# Antibody variants against Helicobacter UPF0102 protein CQA43_01685

The target is the Helicobacter UPF0102 protein CQA43_01685: MIKNSPNTTQKGKEAESFACEFLGKQGFAILERNFHTRFGELDIIAKKNGILHFVEVKSGVGFEPVYNLTPAKLKKLTKTLNIYLNQQSIQVPYCLSALILSKQTASDNFCVRWLENLTMF

The starting antibody Fv, with heavy and light chains each numbered sequentially: VH: QVQLVQSGAEVKKPGASVKVSCKASGYTFTSYFMHWVRQAPGQGLEWIGYINPKSDFTYYNQKFKNRVTMTRDTSTSTAYMELSRLRSEDTAVYYCARATTDRRRLTSFLDIWGQGTTLTVSS VL: DIQMTQSPSSLSASVGDRVTITCKASQSVTGNNRNRLNWYQQKPGKAPKLLIYAASYLQSGVPSRFSGSGSGTDFTLTISPVQAEDFATYYCQQKLLFTVTFGAGTKLELK

Predicted starting complex, target first:
């Protein structure tokens, strides 16, 4: 019998749930999750103090996840967020932000690194 | 009075590294991005990259990404740019510049500039 | 990356003249209906100084003889009338996304 491994899917769900709780505790209102287009995906769309944050969640066990925020990834995120802004006719200030969640081992708690406002718009 | 004061002129040999400092005063250092821009003698402006002092996030011009490191010390309100493996074509004036955003126009711009730091790279 | 082409590279003018400098981007620098294009002035031995942001908005303390216009890929800086202190080099600059690109500059010289 083939057993499905929940590791990558389960870790993605755990990380996003943690991210939403963290942002909520920071005073953000979560507007949307997992917004998809043919160009990519936005993990979390949140708002605080009149500013819209497109939040990318990166997680890793035993490595530094921030290195996955490559220039190519950031360019794809920008295309995707522009689609969202256009569909919603949004004129408010916005920025791209990242939430970096790391553990040394799977049993550890997340170490949180909040990278607010990668683009400064 | 908002002000950016840079470290003094540097003379380096090819292959060396340089670290230029930019001390901010008169504003909340962590609320504004810091850019670095250089200008070779008789040439135009060339953007190097930026740092968000609040989060330590950096984004570099790809031309420099393997040779440049931008850092900051929030306790002293100071930004740093280090350039390694220097060559003669790195001879330039290096500026730090604060970025500000107009929220209505959704545009950022470089509103305050340091005085510049002259780097000479010669044998 | 977005290339910025300024023209002319240099020009001569007298005090009192009307001067027009153009900047063309290799692709649109308008994001969310906002022009992400700025203009700077630089005098010899000095740091650049912001003149205009978002294509057409004057920075505080900049005289009204400076004006900017355009959208998309084509932008213009106009100085009218030129004053003695306006002889300098002018740069356009874009930041549509993450990268910043300057034009090569336009030197305005006294005729």

All structures and outcomes here are computed predictions, so measurements at the bench could tell a different story.

## The heavy and light CDR3 loops

The first variant puts methionine in place of heavy Thr101 and phenylalanine in place of both heavy Ser108 and light Asn32. It ranks far worse than the starting design, our incumbent. In that design, Thr101 hydrogen-bonds to the backbone of target Met120, Ser108 grazes the same residue, and Asn32 lies against target Leu85 and Tyr94. The variant cannot be placed reliably, so its own contacts are unknown.

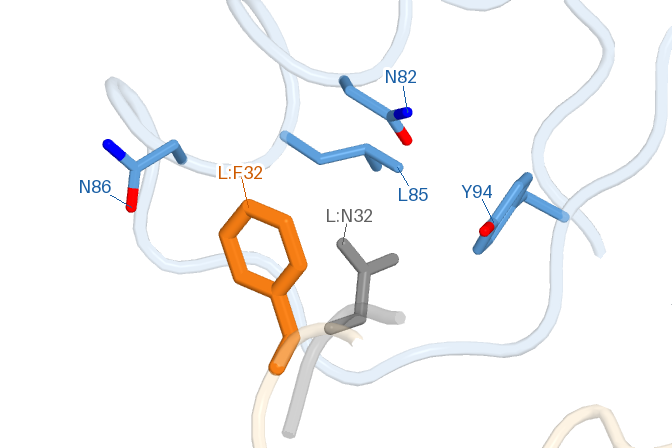
Phenylalanine in place of light Asn32 near target Leu85 and Tyr94, with the old side chain gray, the new one orange and target residues blue. Each close-up shows one of several predicted models, with close polar atoms joined by dashes; the text follows the consensus of the predictions, so the two can differ.

Valine in place of heavy Leu106, with tyrosine in place of light Phe98, gives a large predicted loss. Leu106 rests on target Pro93 and Tyr94, and Phe98 on target Leu74, Leu118 and Thr119. Valine shortens the reach and tyrosine brings a hydroxyl to a largely apolar patch. Either could be costly, but there is no dependable pose to check.

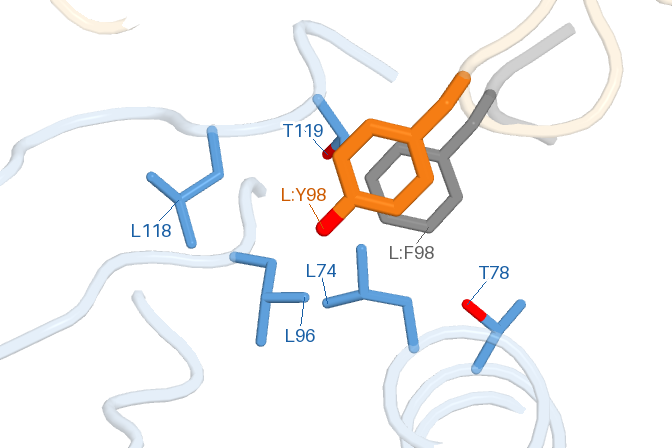
Tyrosine in place of light Phe98, beside target Leu74, Leu118 and Thr119.

Next come isoleucine in place of heavy Thr100, tryptophan in place of heavy Thr101 and histidine in place of light Arg34, together predicted to be strongly deleterious. Thr100 only brushes target Met120, whereas Thr101 bonds to its backbone and Arg34 to target Gln91. With the new arrangement uncertain, no single substitution can be blamed.

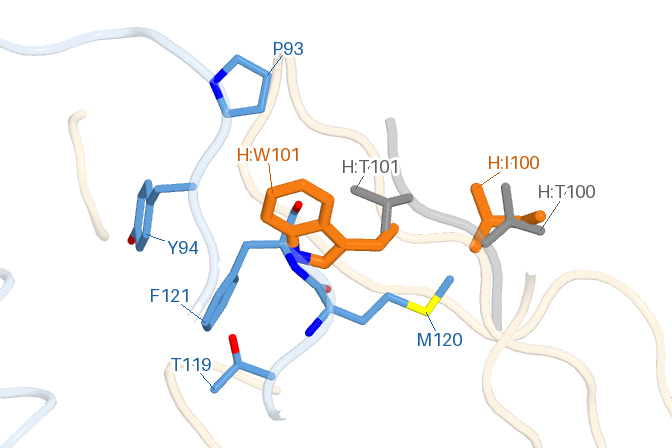
Isoleucine and tryptophan in place of heavy Thr100 and Thr101, near target Met120 and Phe121.

## Around target residues 115 to 121

With glutamine in place of heavy Phe33 and glutamate in place of heavy Ser55, the design ranks far worse. The CDR-H1 ring of Phe33 spans target Asn117 through Met120, while Ser55 in CDR-H2 meets target Leu115. No clear pose emerges, but losing a broad aromatic face or setting a charge beside leucine could account for the result.

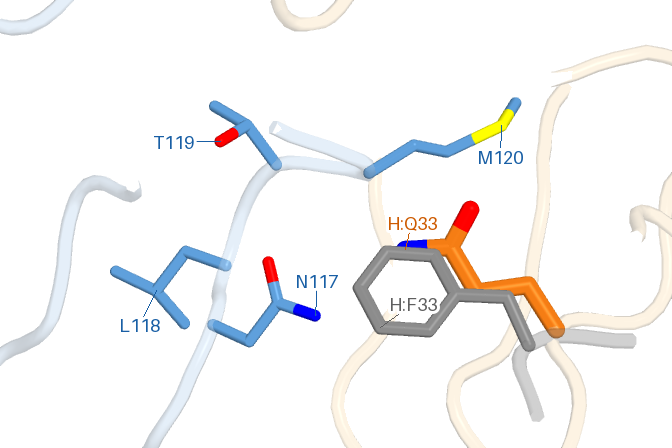
Glutamine in place of heavy Phe33, alongside target Asn117 through Met120.

A large predicted loss follows from tyrosine in place of heavy Phe57 and methionine in place of heavy Thr101. Phe57 leans on target Leu118, where an added hydroxyl might lack a partner. That remains a guess, since the complex is poorly defined and the methionine also appeared in the first variant.

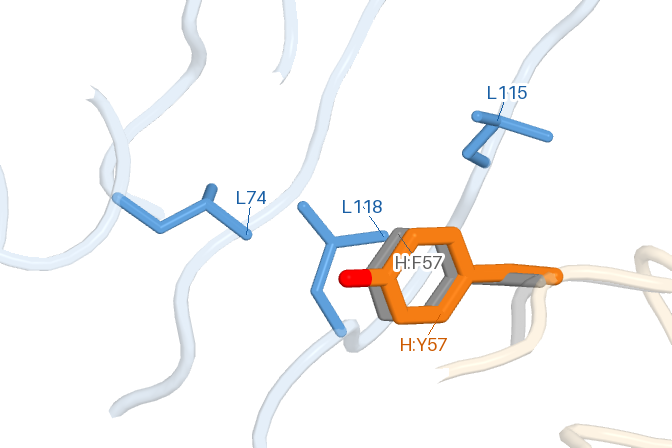
Tyrosine in place of heavy Phe57, with target Leu74, Leu115 and Leu118.

Histidine in place of heavy Tyr32 and serine in place of heavy Phe33 rank far worse. Both original rings touch target Met120, and serine could cover little of the stretch beneath Phe33. Lost packing is a reasonable inference, although the variant yields no trustworthy geometry.

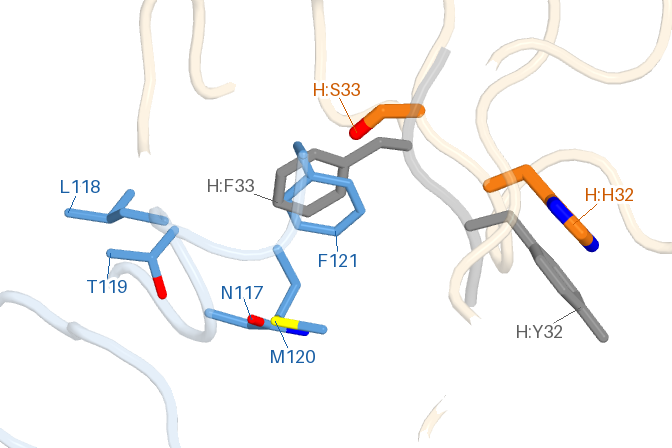
Histidine and serine in place of heavy Tyr32 and Phe33, by target Asn117 through Phe121.

Combining valine in place of heavy Phe33, tyrosine in place of heavy Phe57 and histidine in place of light Phe98 is predicted to be highly deleterious. These phenylalanines converge on target Leu118 in the incumbent. Smaller or more polar replacements probably shelter that leucine less well, though their positions are unresolved.

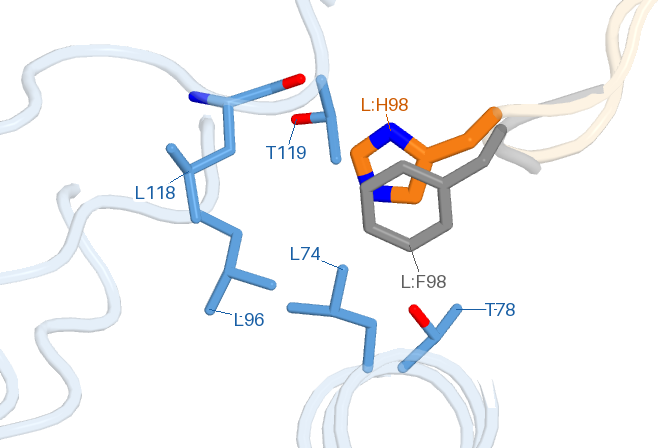
Histidine in place of light Phe98, near target Leu74, Leu96 and Leu118.

## CDR-H2 and the neighbouring CDR3 loops

The variant with tyrosine in place of heavy Lys54 and threonine in place of light Leu97 ranks worse. Lys54 forms a salt bridge with target Glu116, which neutral tyrosine cannot reproduce, and Leu97 sits against Thr78 on a target helix. The drop is milder than the earlier ones, but again the binding mode is uncertain.

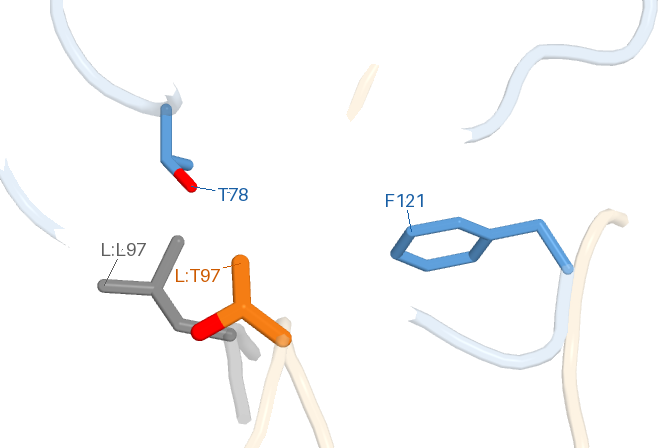
Threonine in place of light Leu97, with target Thr78 and Phe121.

Methionine in place of heavy Ser55 and leucine in place of heavy Ser108 produce a large predicted loss. Ser55 contacts target Leu115, and Ser108 just reaches target Met120. Hydrophobic replacements look compatible with such neighbours, so the old contacts do not explain this, and no reliable new ones are available.

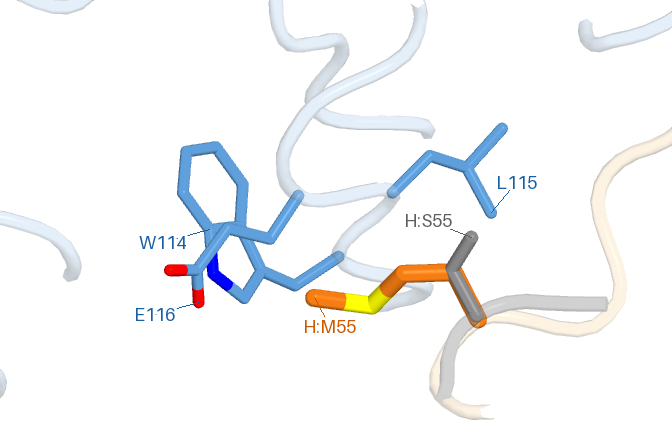
Methionine in place of heavy Ser55, beside target Trp114, Leu115 and Glu116.

Putting tyrosine in place of heavy Thr101 and glycine in place of light Lys95 leaves the design ranked far worse. Lys95 hydrogen-bonds to the backbone of target Thr119, next to the bond between Thr101 and target Met120. Glycine removes the side chain and may loosen CDR-L3, but without a settled pose its effect is hard to separate from tyrosine's.

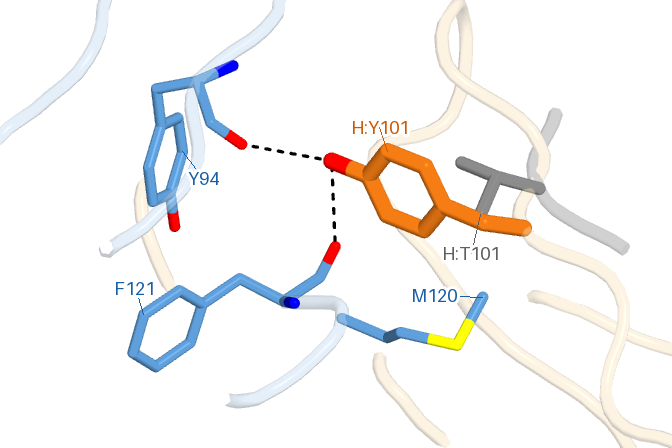
Tyrosine in place of heavy Thr101, near target Tyr94, Met120 and Phe121.

Tyrosine in place of heavy Asn52, paired with tryptophan in place of light Lys95, is predicted to be strongly deleterious. Both original residues bond to the target's main chain, Asn52 at Glu116 and Asn117 and Lys95 at Thr119. Such bonds need close geometric matching, which bulky rings seem unlikely to preserve. The variant finds no convincing placement.

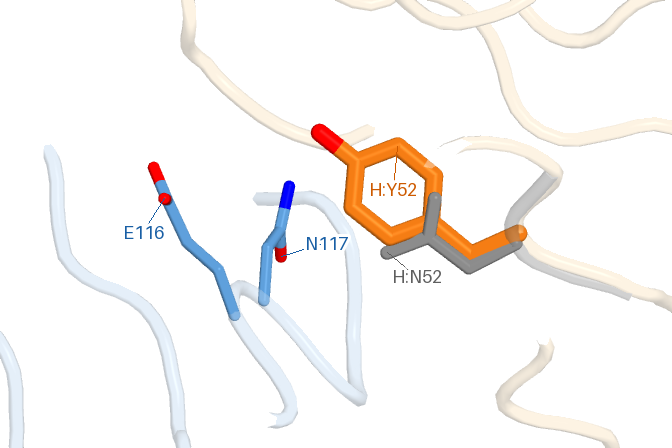
Tyrosine in place of heavy Asn52, next to target Glu116 and Asn117.

## The loops facing target Gln91 and Leu118

Asparagine in place of heavy Asp102 and isoleucine in place of heavy Leu106 rank better, and this variant becomes the incumbent. Where leucine touched target Pro93 and Tyr94, isoleucine lies against target Gln91, Val92 and Tyr94. Heavy position 102 has no persistent target contact before or after. The benefit could come from the shifted packing or indirectly from removing a charge in CDR-H3.

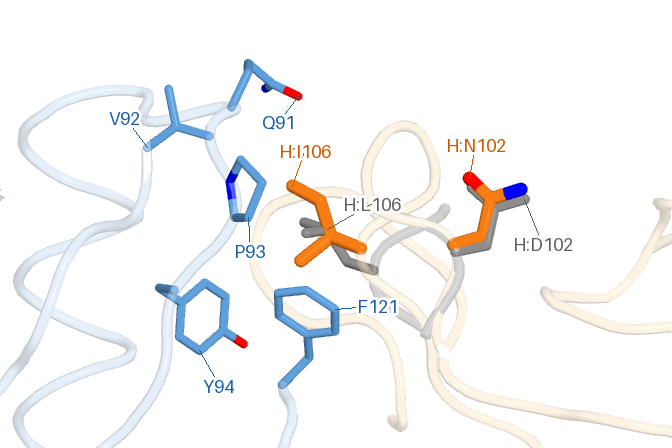
Asparagine and isoleucine in place of heavy Asp102 and Leu106, with target Gln91 through Tyr94.

On that background, leucine in place of heavy Tyr50, methionine in place of heavy Phe57 and glutamine in place of light Arg34 bring a large predicted loss. Tyr50 bonds to the backbone of target Leu118, Phe57 covers that same leucine, and Arg34 bonds to target Gln91. The new pose is indeterminate, but removing both rings around Leu118 is a plausible cause.

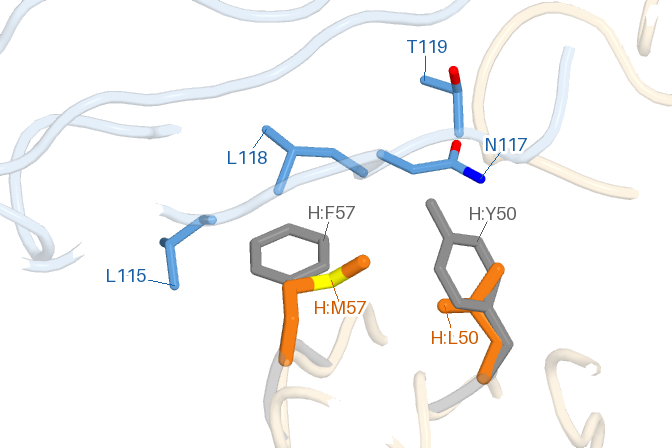
Leucine and methionine in place of heavy Tyr50 and Phe57, around target Leu115 and Leu118.

Lysine in place of both heavy Tyr32 and light Arg34, with alanine in place of light Leu96, is predicted to be roughly neutral, so the incumbent stays. Heavy position 32 only skims target Met120 with either side chain. Light Lys34 loses the hydrogen bond to target Gln91, and light Ala96 gives up a marginal contact with target Phe121. Those interactions appear to contribute little here.

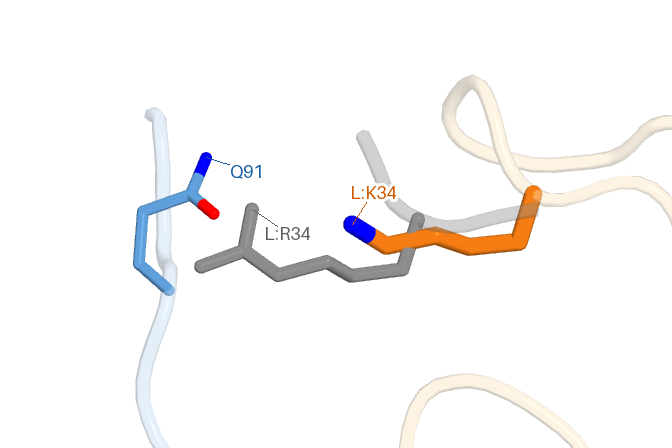
Lysine in place of light Arg34, with target Gln91.

## Along the target's C-terminal segment

Now take isoleucine in place of heavy Ser55, phenylalanine in place of heavy Thr101 and leucine in place of heavy Ile106. The result is a large predicted gain, and all three are carried into the new incumbent alongside heavy Asn102.

Ile55 meets target Leu115 as serine did, but offers an apolar surface. Thr101 had only glancing contact with target Met120 and Phe121 in the previous incumbent, whereas Phe101 packs against both and against target Pro93. The restored Leu106 keeps target Gln91 and Val92 and exchanges Tyr94 for Pro93.

The surroundings adjust too. Target Phe121 gains packing from heavy Tyr32 and Phe33, and its backbone gains a hydrogen bond with heavy His35. Meanwhile heavy Phe33 leaves target Met120, heavy Asn52 loses its bond to target Glu116, and heavy Arg103 leaves target Pro93. Better enclosure of the target's hydrophobic terminus may explain the gain, although no substitution is tested alone.

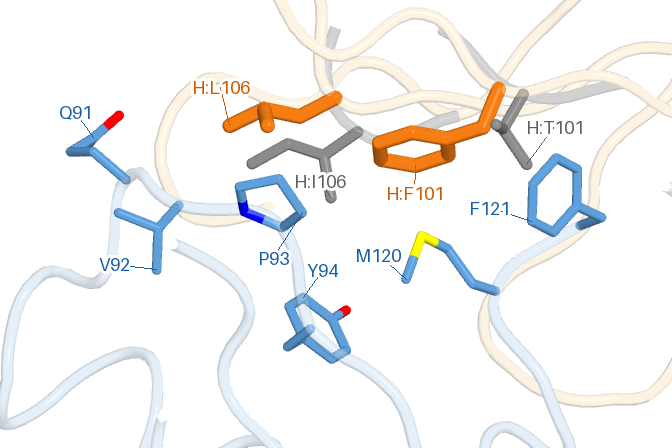
Phenylalanine and leucine in place of heavy Thr101 and Ile106, near target Pro93, Met120 and Phe121.

Phenylalanine in place of heavy Tyr50 and glutamate in place of light Phe98 rank far worse than this incumbent. The first removes the hydroxyl that presumably bonds to the backbone of target Leu118. The second puts a charge where a ring nestles among target Leu69, Leu74, Leu96, Leu118 and Thr119. Either could be responsible, and the variant's structure is too uncertain to decide.

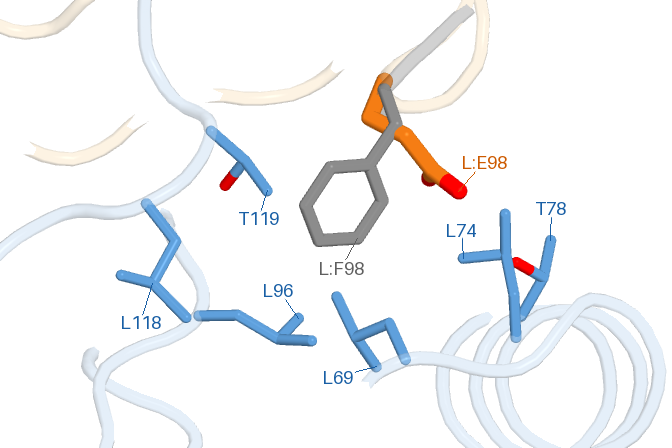
Glutamate in place of light Phe98, among target Leu69, Leu74, Leu96 and Leu118.

## The whole interface

The best design overall ranks far better than the start and has a confidently predicted interface. It carries isoleucine in place of heavy Ser55, phenylalanine in place of heavy Thr101 and asparagine in place of heavy Asp102.

Its sequence is: VH: QVQLVQSGAEVKKPGASVKVSCKASGYTFTSYFMHWVRQAPGQGLEWIGYINPKIDFTYYNQKFKNRVTMTRDTSTSTAYMELSRLRSEDTAVYYCARATFNRRRLTSFLDIWGQGTTLTVSS VL: DIQMTQSPSSLSASVGDRVTITCKASQSVTGNNRNRLNWYQQKPGKAPKLLIYAASYLQSGVPSRFSGSGSGTDFTLTISPVQAEDFATYYCQQKLLFTVTFGAGTKLELK

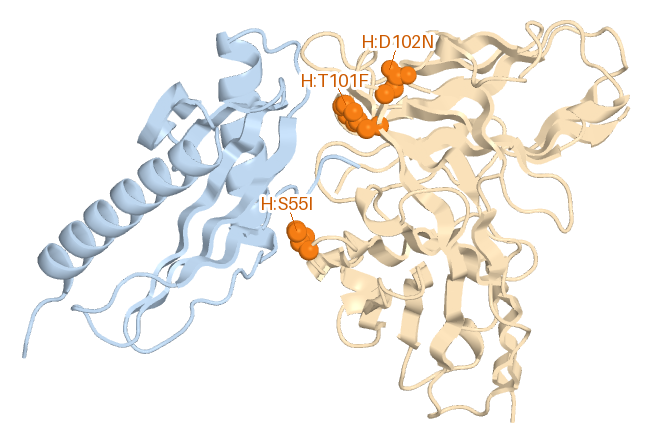
The whole final complex, with the target pale blue, the binder pale orange and side chains that differ from the start as orange spheres.

The predictions favor a binder that wraps the target's C-terminal segment in aromatic and aliphatic side chains. Heavy Phe33 lies along that segment, heavy Phe101 bridges target Pro93 and the terminal Met120 and Phe121, and heavy Phe57 and light Phe98 flank target Leu118. Heavy Ile55 suits target Leu115, and both leucine and isoleucine at heavy position 106 appear in improved designs, as does neutral asparagine at heavy 102.

They also favor keeping the polar side chains that bond to this segment's backbone: heavy His35, Tyr50 and Asn52, and light Lys95. Heavy position 32 and light positions 34 and 96 seem more tolerant.

The changes to avoid are small or polar residues at heavy 33, added polarity at light 98, and replacement of the backbone-binding side chains. Bulk alone is a poor guide, since methionine, tryptophan and tyrosine at heavy 101 all occur in variants that rank far worse. Because every variant combines substitutions, each of these preferences remains an inference.